# Fitting a nanobody to ribosomal protein uL23

How does a binder cover an oily patch without burying the polar groups around it unpaired? That is the problem at this site on the large ribosomal subunit protein uL23 from Trueperaceae, where leucines and phenylalanines lie among charged side chains and exposed backbone. All structures and binding effects here come from computation, and none has been measured.

Target sequence: MNPHDILLRPVLSEKAVNIIGAGKYSFFVHPHANRSQVKTAVERVFNVDVTKINMQNVRSKEKRLGKYVGRTPKRKKAIVTLAEGQRIQQLEGLT

Starting nanobody: EVQLVESGGGVVQPGGSLRLSCVASRITDSTDFMAWYRQTPGNQRDWLATINNEGDTAYADSVKGRFTVSRDNAKNTVYLQMNSLRPEDTALYYCRDLFGGYWGQGTLVTVSS

Predicted structure:
């Protein structure tokens, strides 16, 4: 699995944005991605140094659209911590 | 896979303006976040601006207020409007599919009198 299949999109919720000041950035990643793959992908994409990674499995949920019922896709979330003083400017301030 | 082609570069006097275009040959989830970078000889590529599929933008401090990134999703095109150009803006300009990791070949901008 190449690095470009690992990072899917940033998590830009208010909670995720609030921890950016602590050097922590959240991403949805491929469900089969491991910590090493996520570290490599983030470092290559953004030219930063990752010091810590926390991984979470995001549970698939039932959702309704009127009379239709389906499920959200299974997802994995990674919270990466950058080396002191580093930031991912490419993703900050998107409004 | 995505192919990115930049255009619109050229020679312009200080204080002038140029509009760069980046045409993507395919839309995938990876094109949701597009970015512009520039590179001078002997240096790494510097990030300038990011735009997502919804039109949200971010800018490097060095270009904020002078450069504007935009996109036309119907044309699979991202633009960089560059105003108040300075000689230090002379560089090879690239667009990038940020999460897909694809780069264009670059378009040269030269700012000189």
């Amino acid at each position: 699995m190449n690095p470009h299949d690992i990072l899917l999109r940033p998590v830009l919720s208010e909670k995720a944005v609030n921890i950016i000041g602590a050097g922590k950035y959240s991403f949805f990643v491929h469900p089969h991605a491991n910590r090493s793959q996520v570290k490599t992908a983030v470092e290559r994409v953004f030219n930063v140094d990752v010091t810590k990674i926390n991984m979470q499995n995001v549970r698939s949920k039932e959702k309704r659209l009127g009379k239709y019922v389906g499920r959200t896709p299974k997802r994995k979330k990674a919270i990466v911590t950058l080396a002191e003083g580093q930031r991912i400017q490419q993703l900050e301030g998107l409004t | 896979e995505v192919q990115l082609v930049e255009s619109g570069g050229g020679v312009v006097q200080p204080g002038g303006s140029l509009r760069l275009s980046c045409v993507a040959s395919r839309i995938t989830d990876s094109t949701d976040f597009m970015a512009w970078y520039r590179q001078t000889p002997g240096n790494q590529r510097d990030w300038l601006a990011t735009i997502n599929n919804e039109g949200d933008t971010a800018y490097a401090d060095s270009v904020k207020g002078r450069f504007t990134v935009s996109r036309d999703n119907a044309k699979n095109t991202v633009y960089l409007q560059m105003n108040s150009l300075r000689p230090e803006d002379t560089a090879l300009y690239y667009c990038r599919d940020l999460f897909g990791g694809y780069w264009g070949q670059g378009t040269l901008v030269t700012v000189s009198s």

Residues are numbered sequentially along each chain, without an antibody numbering scheme. Mutations always belong to the binder, whose variable loops are CDR1, CDR2 and CDR3. Each step is compared with the working design, the best so far, which is initially the starting nanobody.

## 1. T50S+L98F

T50 in CDR2 hydrogen-bonds to the backbone of target Q90 and rests against target L94. L98 in CDR3 touches target F46. Would T50S+L98F strengthen the predicted grip?

No, the predicted grip is far weaker, and the variant has no reliable placement on the target. Serine lacks threonine's methyl group and phenylalanine needs more room than leucine, so either could spoil the fit.

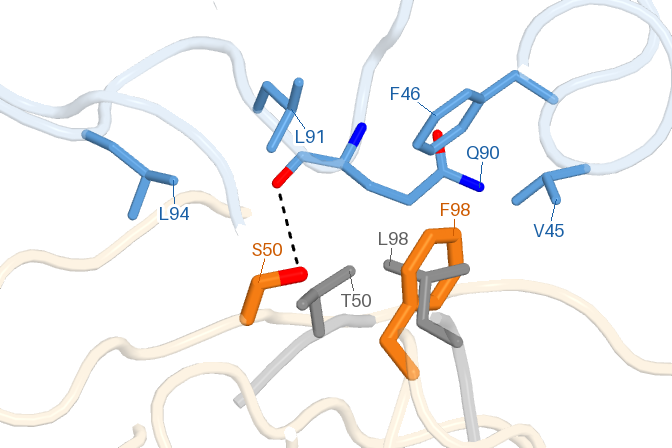
T50S+L98F near target F46, Q90 and L94, with old side chains gray, new ones orange and target residues blue. Only one of the repeated predictions is pictured each time, with dashes for its possible hydrogen bonds; the discussion ignores those that don't recur across predictions.

## 2. R96T+F99S

In CDR3, R96 hydrogen-bonds to the backbone of target V45, while F99 nestles among target L7, R9, P10, F27, F46 and L91. Is R96T+F99S predicted to be the better binder?

No, it is predicted to be much worse, with its position left uncertain. Threonine probably cannot match arginine's reach, and serine would leave a largely hydrophobic pocket unfilled.

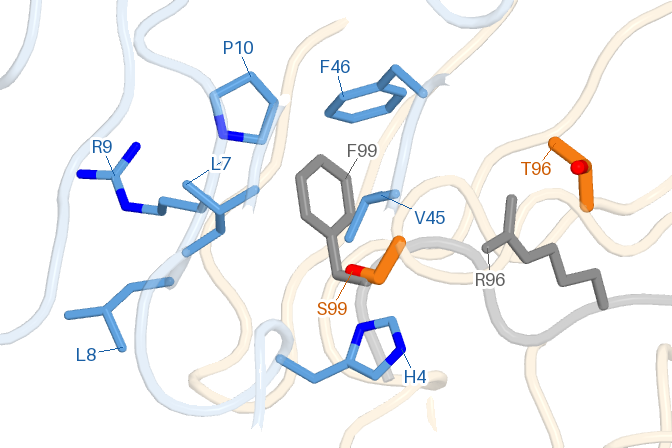
R96T+F99S near target L7, P10, V45 and F46.

## 3. T57S+L98R

T57 in CDR2 only grazes the target's tail, G93 to T95, and L98 leans on target F46. Do the predictions make T57S+L98R worth pursuing?

No, it is expected to bind far worse, and no dependable pose emerges. A charge beside the target's phenylalanine is the likelier problem, although the mutations are not separated.

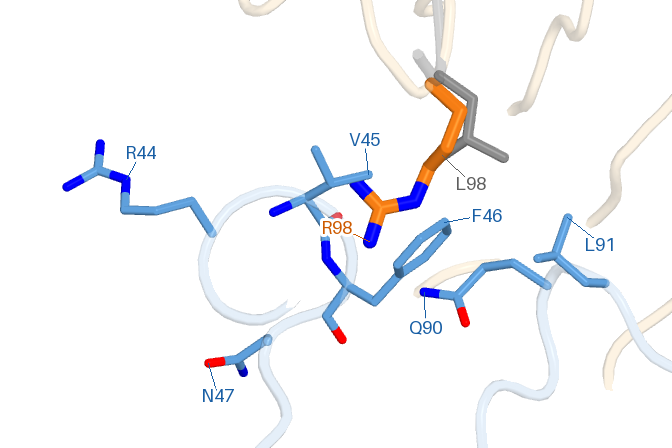
L98R near target R44, F46 and L91, laid onto the earlier design's pose.

## 4. D32S+D56K

D32 in CDR1 makes no lasting target contact, while D56 in CDR2 lies against target L94 and T95. Where does D32S+D56K stand against the working design in predicted binding?

It is predicted to be ahead and becomes the working design. S32 still has no steady partner, K56 keeps only target L94, and the binder's Y102 now meets target H4. Shedding negative charge may help near the target's acidic E92, but the contacts do not settle the cause.

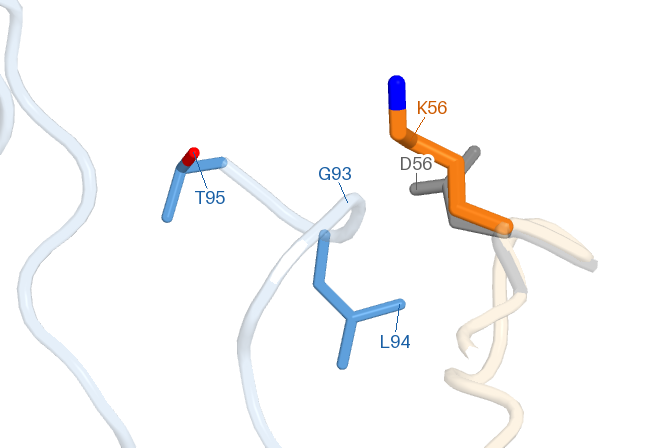
D56K beside target G93, L94 and T95.

## 5. L98Y+F99Y+G100S

L98 now touches target V45 and F46, and F99's pocket also includes target L8. The backbone of G100, next along CDR3, hydrogen-bonds to target H4. Would L98Y+F99Y+G100S tighten the modelled grip?

No, the modelled grip weakens greatly, and the binding position becomes doubtful. Added hydroxyls may be poorly accommodated on this oily surface, and serine may restrict a bend that glycine allows.

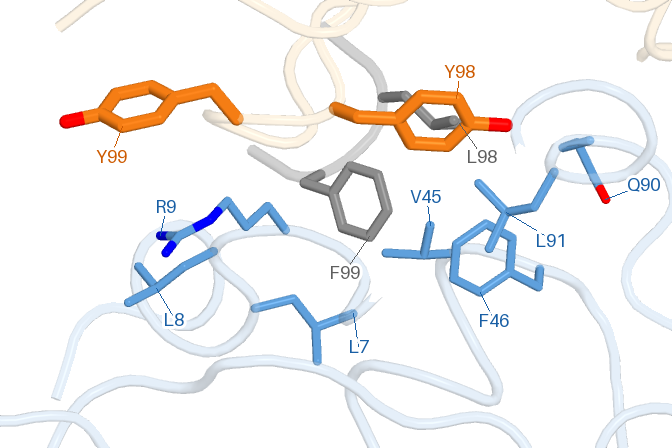
L98Y+F99Y near target L7, V45, F46 and L91, laid onto the earlier design's pose.

## 6. A58N+F99Y

A58 in CDR2 touches target L94, and F99 fills its pocket. Is A58N+F99Y predicted to bind better?

No, it is predicted to bind worse. Yet N58 keeps target L94 and adds hydrogen bonds to the backbone of target Q89 and E92. Y99 retains phenylalanine's contacts, and R96 settles against target V45. The contacts do not explain the loss, though stripping water from tyrosine's hydroxyl could be a hidden cost.

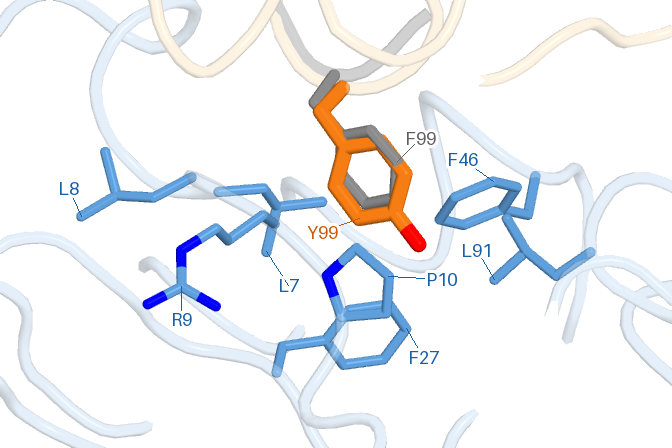
F99Y among target L7, P10, F27, F46 and L91.

## 7. S30L+K56V+R96M

S30 in CDR1 brushes target L8, K56 touches target L94, and R96 bonds to the backbone of target V45. Is S30L+K56V+R96M worth pursuing for predicted binding?

No, it is expected to bind much worse and cannot be placed with confidence. Methionine's side chain cannot donate arginine's hydrogen bond, which is one plausible cause.

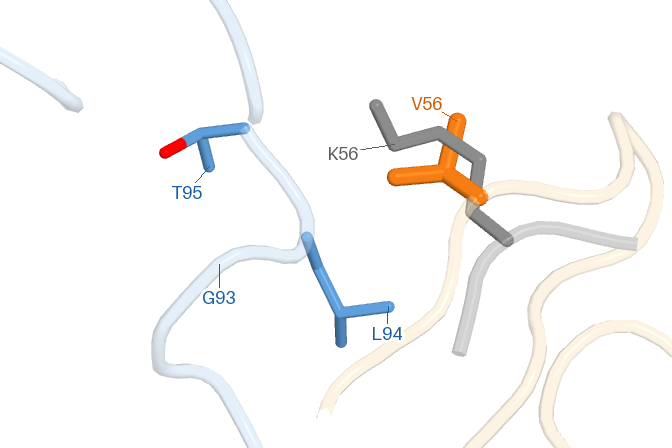
K56V beside target G93, L94 and T95.

## 8. S30Q+L98F+F99R

S30 skims target L8, while L98 and F99 cover the patch around target F46. Where does S30Q+L98F+F99R fall relative to the working design?

Its predicted binding falls far behind, with no trustworthy pose. Arginine would bring a positive charge into a greasy pocket bordered by target R9, probably a poor match.

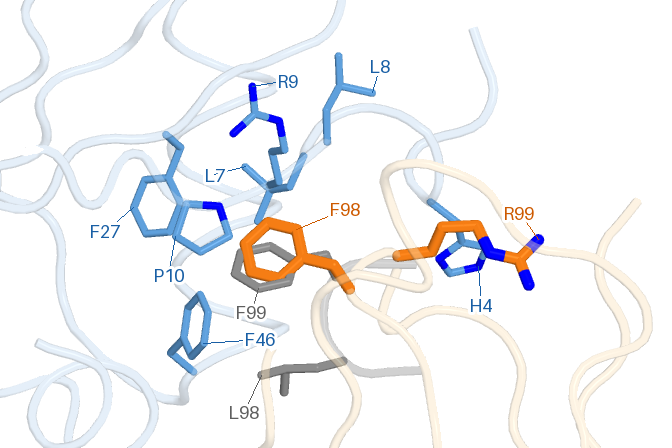
L98F+F99R near target L7, R9, F27 and F46.

## 9. R96V+F99Y+G100D

R96 and G100 form hydrogen bonds to target V45 and H4, on either side of the pocket-filling F99. Would R96V+F99Y+G100D strengthen the computed hold?

No, the computed hold is far weaker and the placement unclear. Valine's side chain cannot hydrogen-bond, and aspartate may strain the loop or be repelled by target D5.

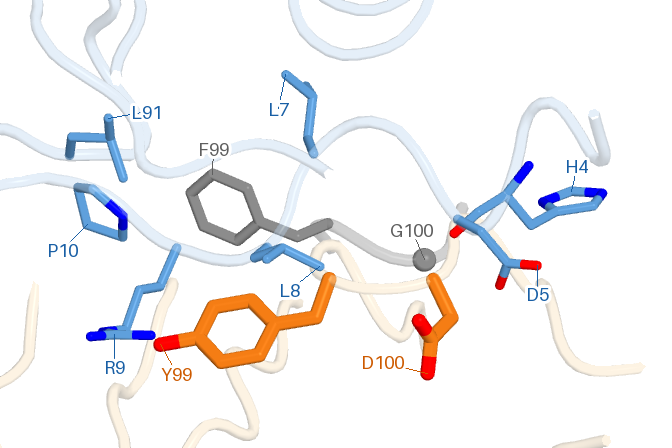
F99Y+G100D near target H4, D5 and L7, laid onto the earlier design's pose.

## 10. T57I+G101L+Y102F

T57 lightly touches target E92 to L94. In CDR3, G101 grazes target H4 and Y102 rests on it. Is T57I+G101L+Y102F predicted to be the better binder?

No, it is predicted to be far worse. I57 just brushes target L94, and neither L101 nor F102 holds a contact. L98 gains target Q90, but the hydrogen bonds from R96 and G100 disappear, suggesting that CDR3 has shifted.

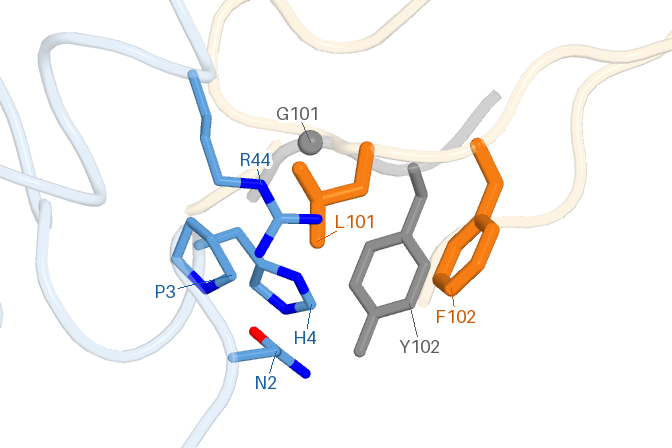
G101L+Y102F near target N2, H4 and R44.

## 11. F99Y+G100Q

F99 occupies the pocket, and G100's backbone bonds to target H4. Does modelling make F99Y+G100Q worth pursuing?

No, modelled binding is much worse, without a convincing pose. F99Y keeps a pose in step 6, so suspicion falls on replacing glycine, whose flexibility the loop may need.

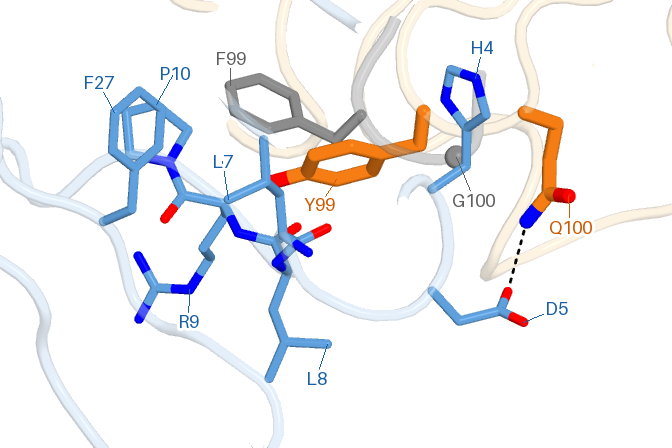
F99Y+G100Q near target H4, L7, P10 and F27.

## 12. F33W+A58S

F33 in CDR1 lies against target P10 and L94, and A58 also touches that leucine. Where do the predictions place F33W+A58S?

They place it ahead, making it the working design. W33 additionally reaches target L91, S58 keeps target L94 while bonding to the backbone of target E92, and L98 gains target Q90. A broader ring and a small hydrogen-bond donor plausibly suit this mix of leucines and open backbone.

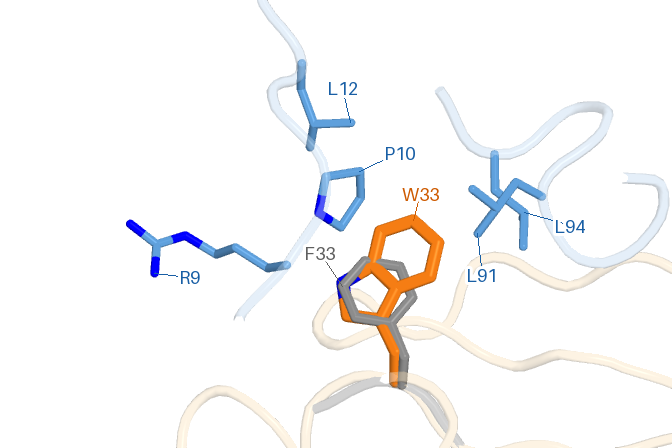
F33W near target P10, L12, L91 and L94.

## 13. T50L+L98Q+Y102I

T50 bonds to the backbone of target Q90 and touches target L94. L98 contacts target F46 and Q90, and Y102 contacts target H4. Would T50L+L98Q+Y102I strengthen the predicted grip?

No, the predicted grip weakens. L50 merely rests on target Q90, Q98 keeps only target F46, and I102 loses its partner. K56 and T57 engage target T95, and S58 switches its bond from target E92 to Q90. W33 loses target L91 and F99 loses target L8, so gains along the tail apparently fail to offset looser central packing.

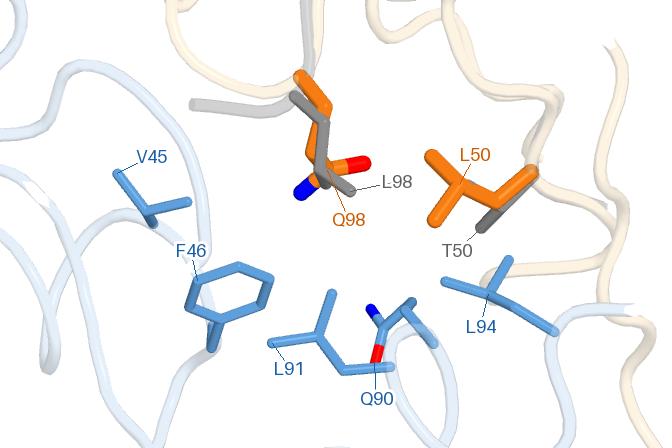
T50L+L98Q near target F46, Q90, L91 and L94.

## 14. W33F+K56R

W33 covers target P10, L91 and L94, while K56 now only grazes target L94. Is W33F+K56R predicted to bind better?

No, it is predicted to bind worse. Both new residues keep the same partners, so the contacts offer no explanation. The smaller ring may simply cover less hydrophobic surface.

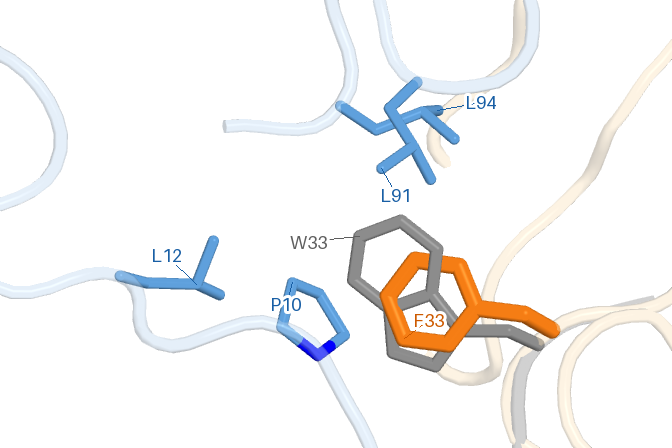
W33F near target P10, L12, L91 and L94.

## 15. D29E+G55E+K56R

D29 in CDR1 brushes target L8. In CDR2, G55 has no stable contact and K56 skims target L94. Is D29E+G55E+K56R worth pursuing for predicted binding?

Yes, it is expected to bind better and becomes the working design. E29 forms a salt bridge with target R9, probably thanks to glutamate's extra length. E55 grazes target T95, R56 rests on it, and T57 bonds to it backbone to backbone, while T50 loses target L94. Either the salt bridge or the better-held tail could account for the gain.

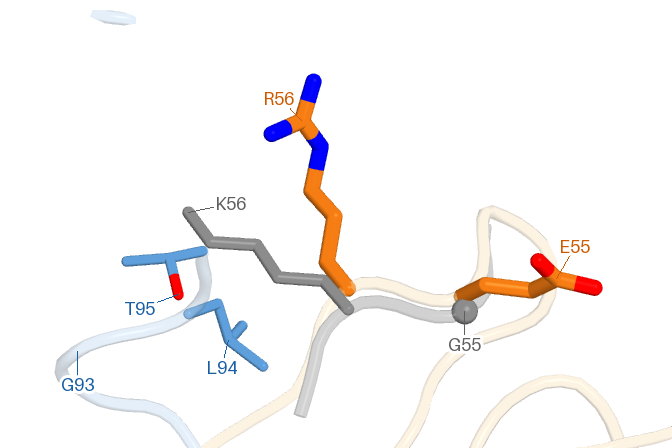
G55E+K56R beside target G93, L94 and T95.

## 16. S32D+W33F

S32 has no steady partner, and W33 now spans target P10, L12, L91 and L94. Where does S32D+W33F stand against the working design?

It is far behind in predicted binding. D32 makes no lasting contact and F33 loses target L91. T50 regains target L94, and R56 and S58 bond to the backbone of target T95 and Q89. However, T57's backbone bond goes, as does the packing of R96 on target V45 and L98 on target Q90. The smaller ring may let the interface slip.

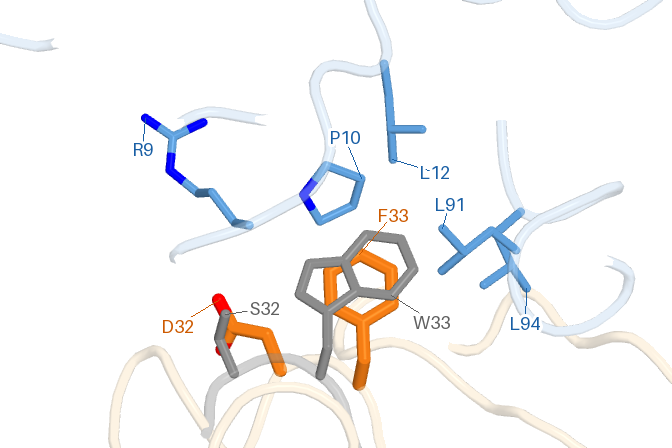
S32D+W33F near target P10, L12, L91 and L94.

## 17. N53L+L98I

N53 in CDR2 holds no target contact, while L98 touches target F46 and Q90. Would N53L+L98I tighten the modelled grip?

No, the modelled grip loosens. L53 finds no partner, I98 keeps only target F46, and both G100 and Y102 lose target H4. Isoleucine branches closer to the backbone than leucine, which may displace CDR3.

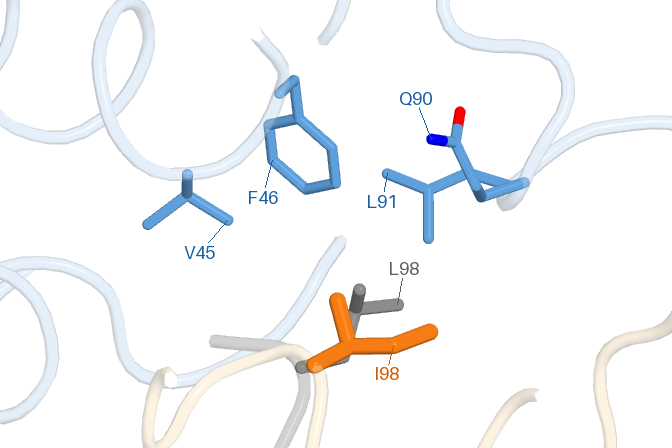
L98I near target V45, F46, Q90 and L91.

## 18. S30G+W33F

S30 lightly touches target L8, and W33 covers the patch from target P10 to L94. Is S30G+W33F predicted to be the better binder?

No, it is predicted to be much worse. G30 has no steady contact, and F33 loses target L91. T50 regains target L94 and the backbones of F99 and G101 bond to target H4, but T57, R96 and L98 suffer the same losses as in step 16. That repetition points toward the shared W33F, although it is never tested alone.

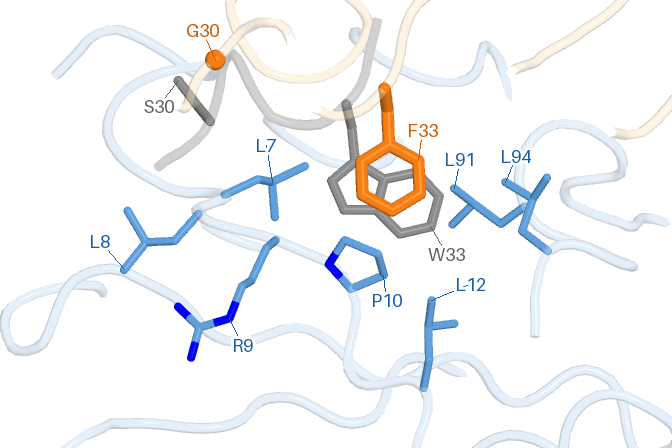
S30G+W33F near target L8, P10, L91 and L94.

## 19. R56K+R96S+F99L

R56 rests on target T95, R96 bonds to and lies against target V45, and F99 fills the pocket. Do the predictions make R56K+R96S+F99L worth pursuing?

No, it is expected to bind far worse. K56 touches target L94 and T95, but S96 holds nothing. L99 gains a backbone bond to target H4 while giving up target R9, P10, F27 and L91. L98 picks up target L91, whereas framework Y37 loses its bond to target Q90 and Y102 leaves target H4. Serine is probably too short, and leucine too small for the pocket.

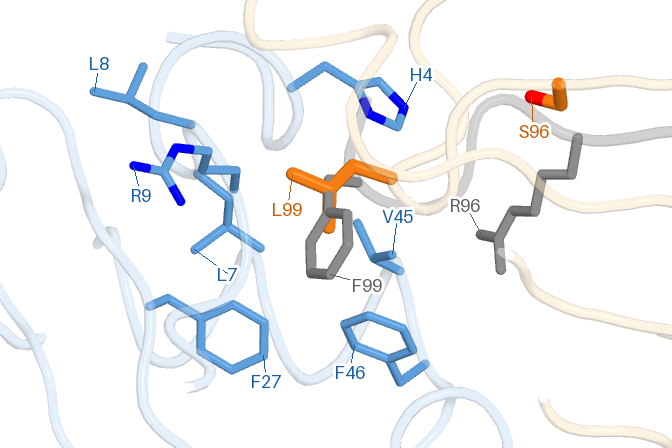
R96S+F99L near target H4, L7, F27, V45 and F46.

## What the predictions favor

The best design comes from step 15 and carries D29E+D32S+F33W+G55E+D56R+A58S relative to the start. It is predicted to bind far better than the starting nanobody, with a confidently modelled interface.

Final sequence: EVQLVESGGGVVQPGGSLRLSCVASRITESTSWMAWYRQTPGNQRDWLATINNEERTSYADSVKGRFTVSRDNAKNTVYLQMNSLRPEDTALYYCRDLFGGYWGQGTLVTVSS

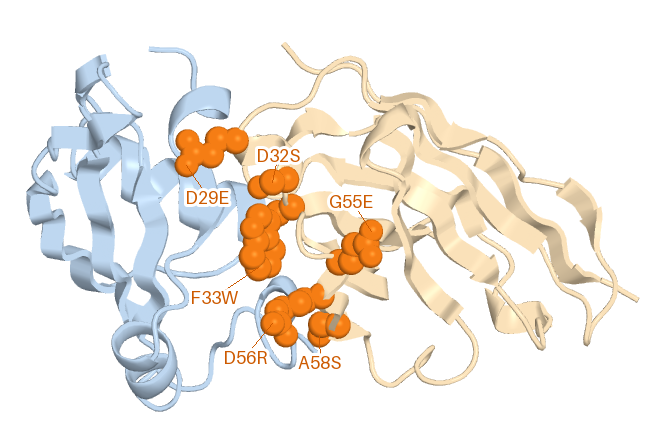
The final complex, with the target pale blue, the binder pale orange and side chains that differ from the start as orange spheres.

Every step combines mutations, so preferences at single positions remain inferences. At the center, the predictions favor phenylalanine at binder position 99 for the pocket around target L7, F27 and F46, leucine at 98 beside it, and tryptophan at 33 across target P10, L12, L91 and L94.

Around that core, they favor polar groups with the right reach: arginine at 96 for the backbone of target V45, threonine at 50 for that of target Q90, serine at 58 for that of target E92, and glutamate at 29 for target R9. Binder R56 and T57 hold target T95, while G100 and Y102 meet target H4. Framework Y37 and W47, never mutated, support the contact around target Q90.

The changes to avoid are smaller rings at 33, polar or smaller replacements at 99, and loss of arginine at 96 or glycine at 100. Every variant that alters CDR3 is predicted to bind worse, even with replacements as similar as isoleucine for leucine. The predicted gains come from leaving that loop intact and refining CDR1 and CDR2 around it.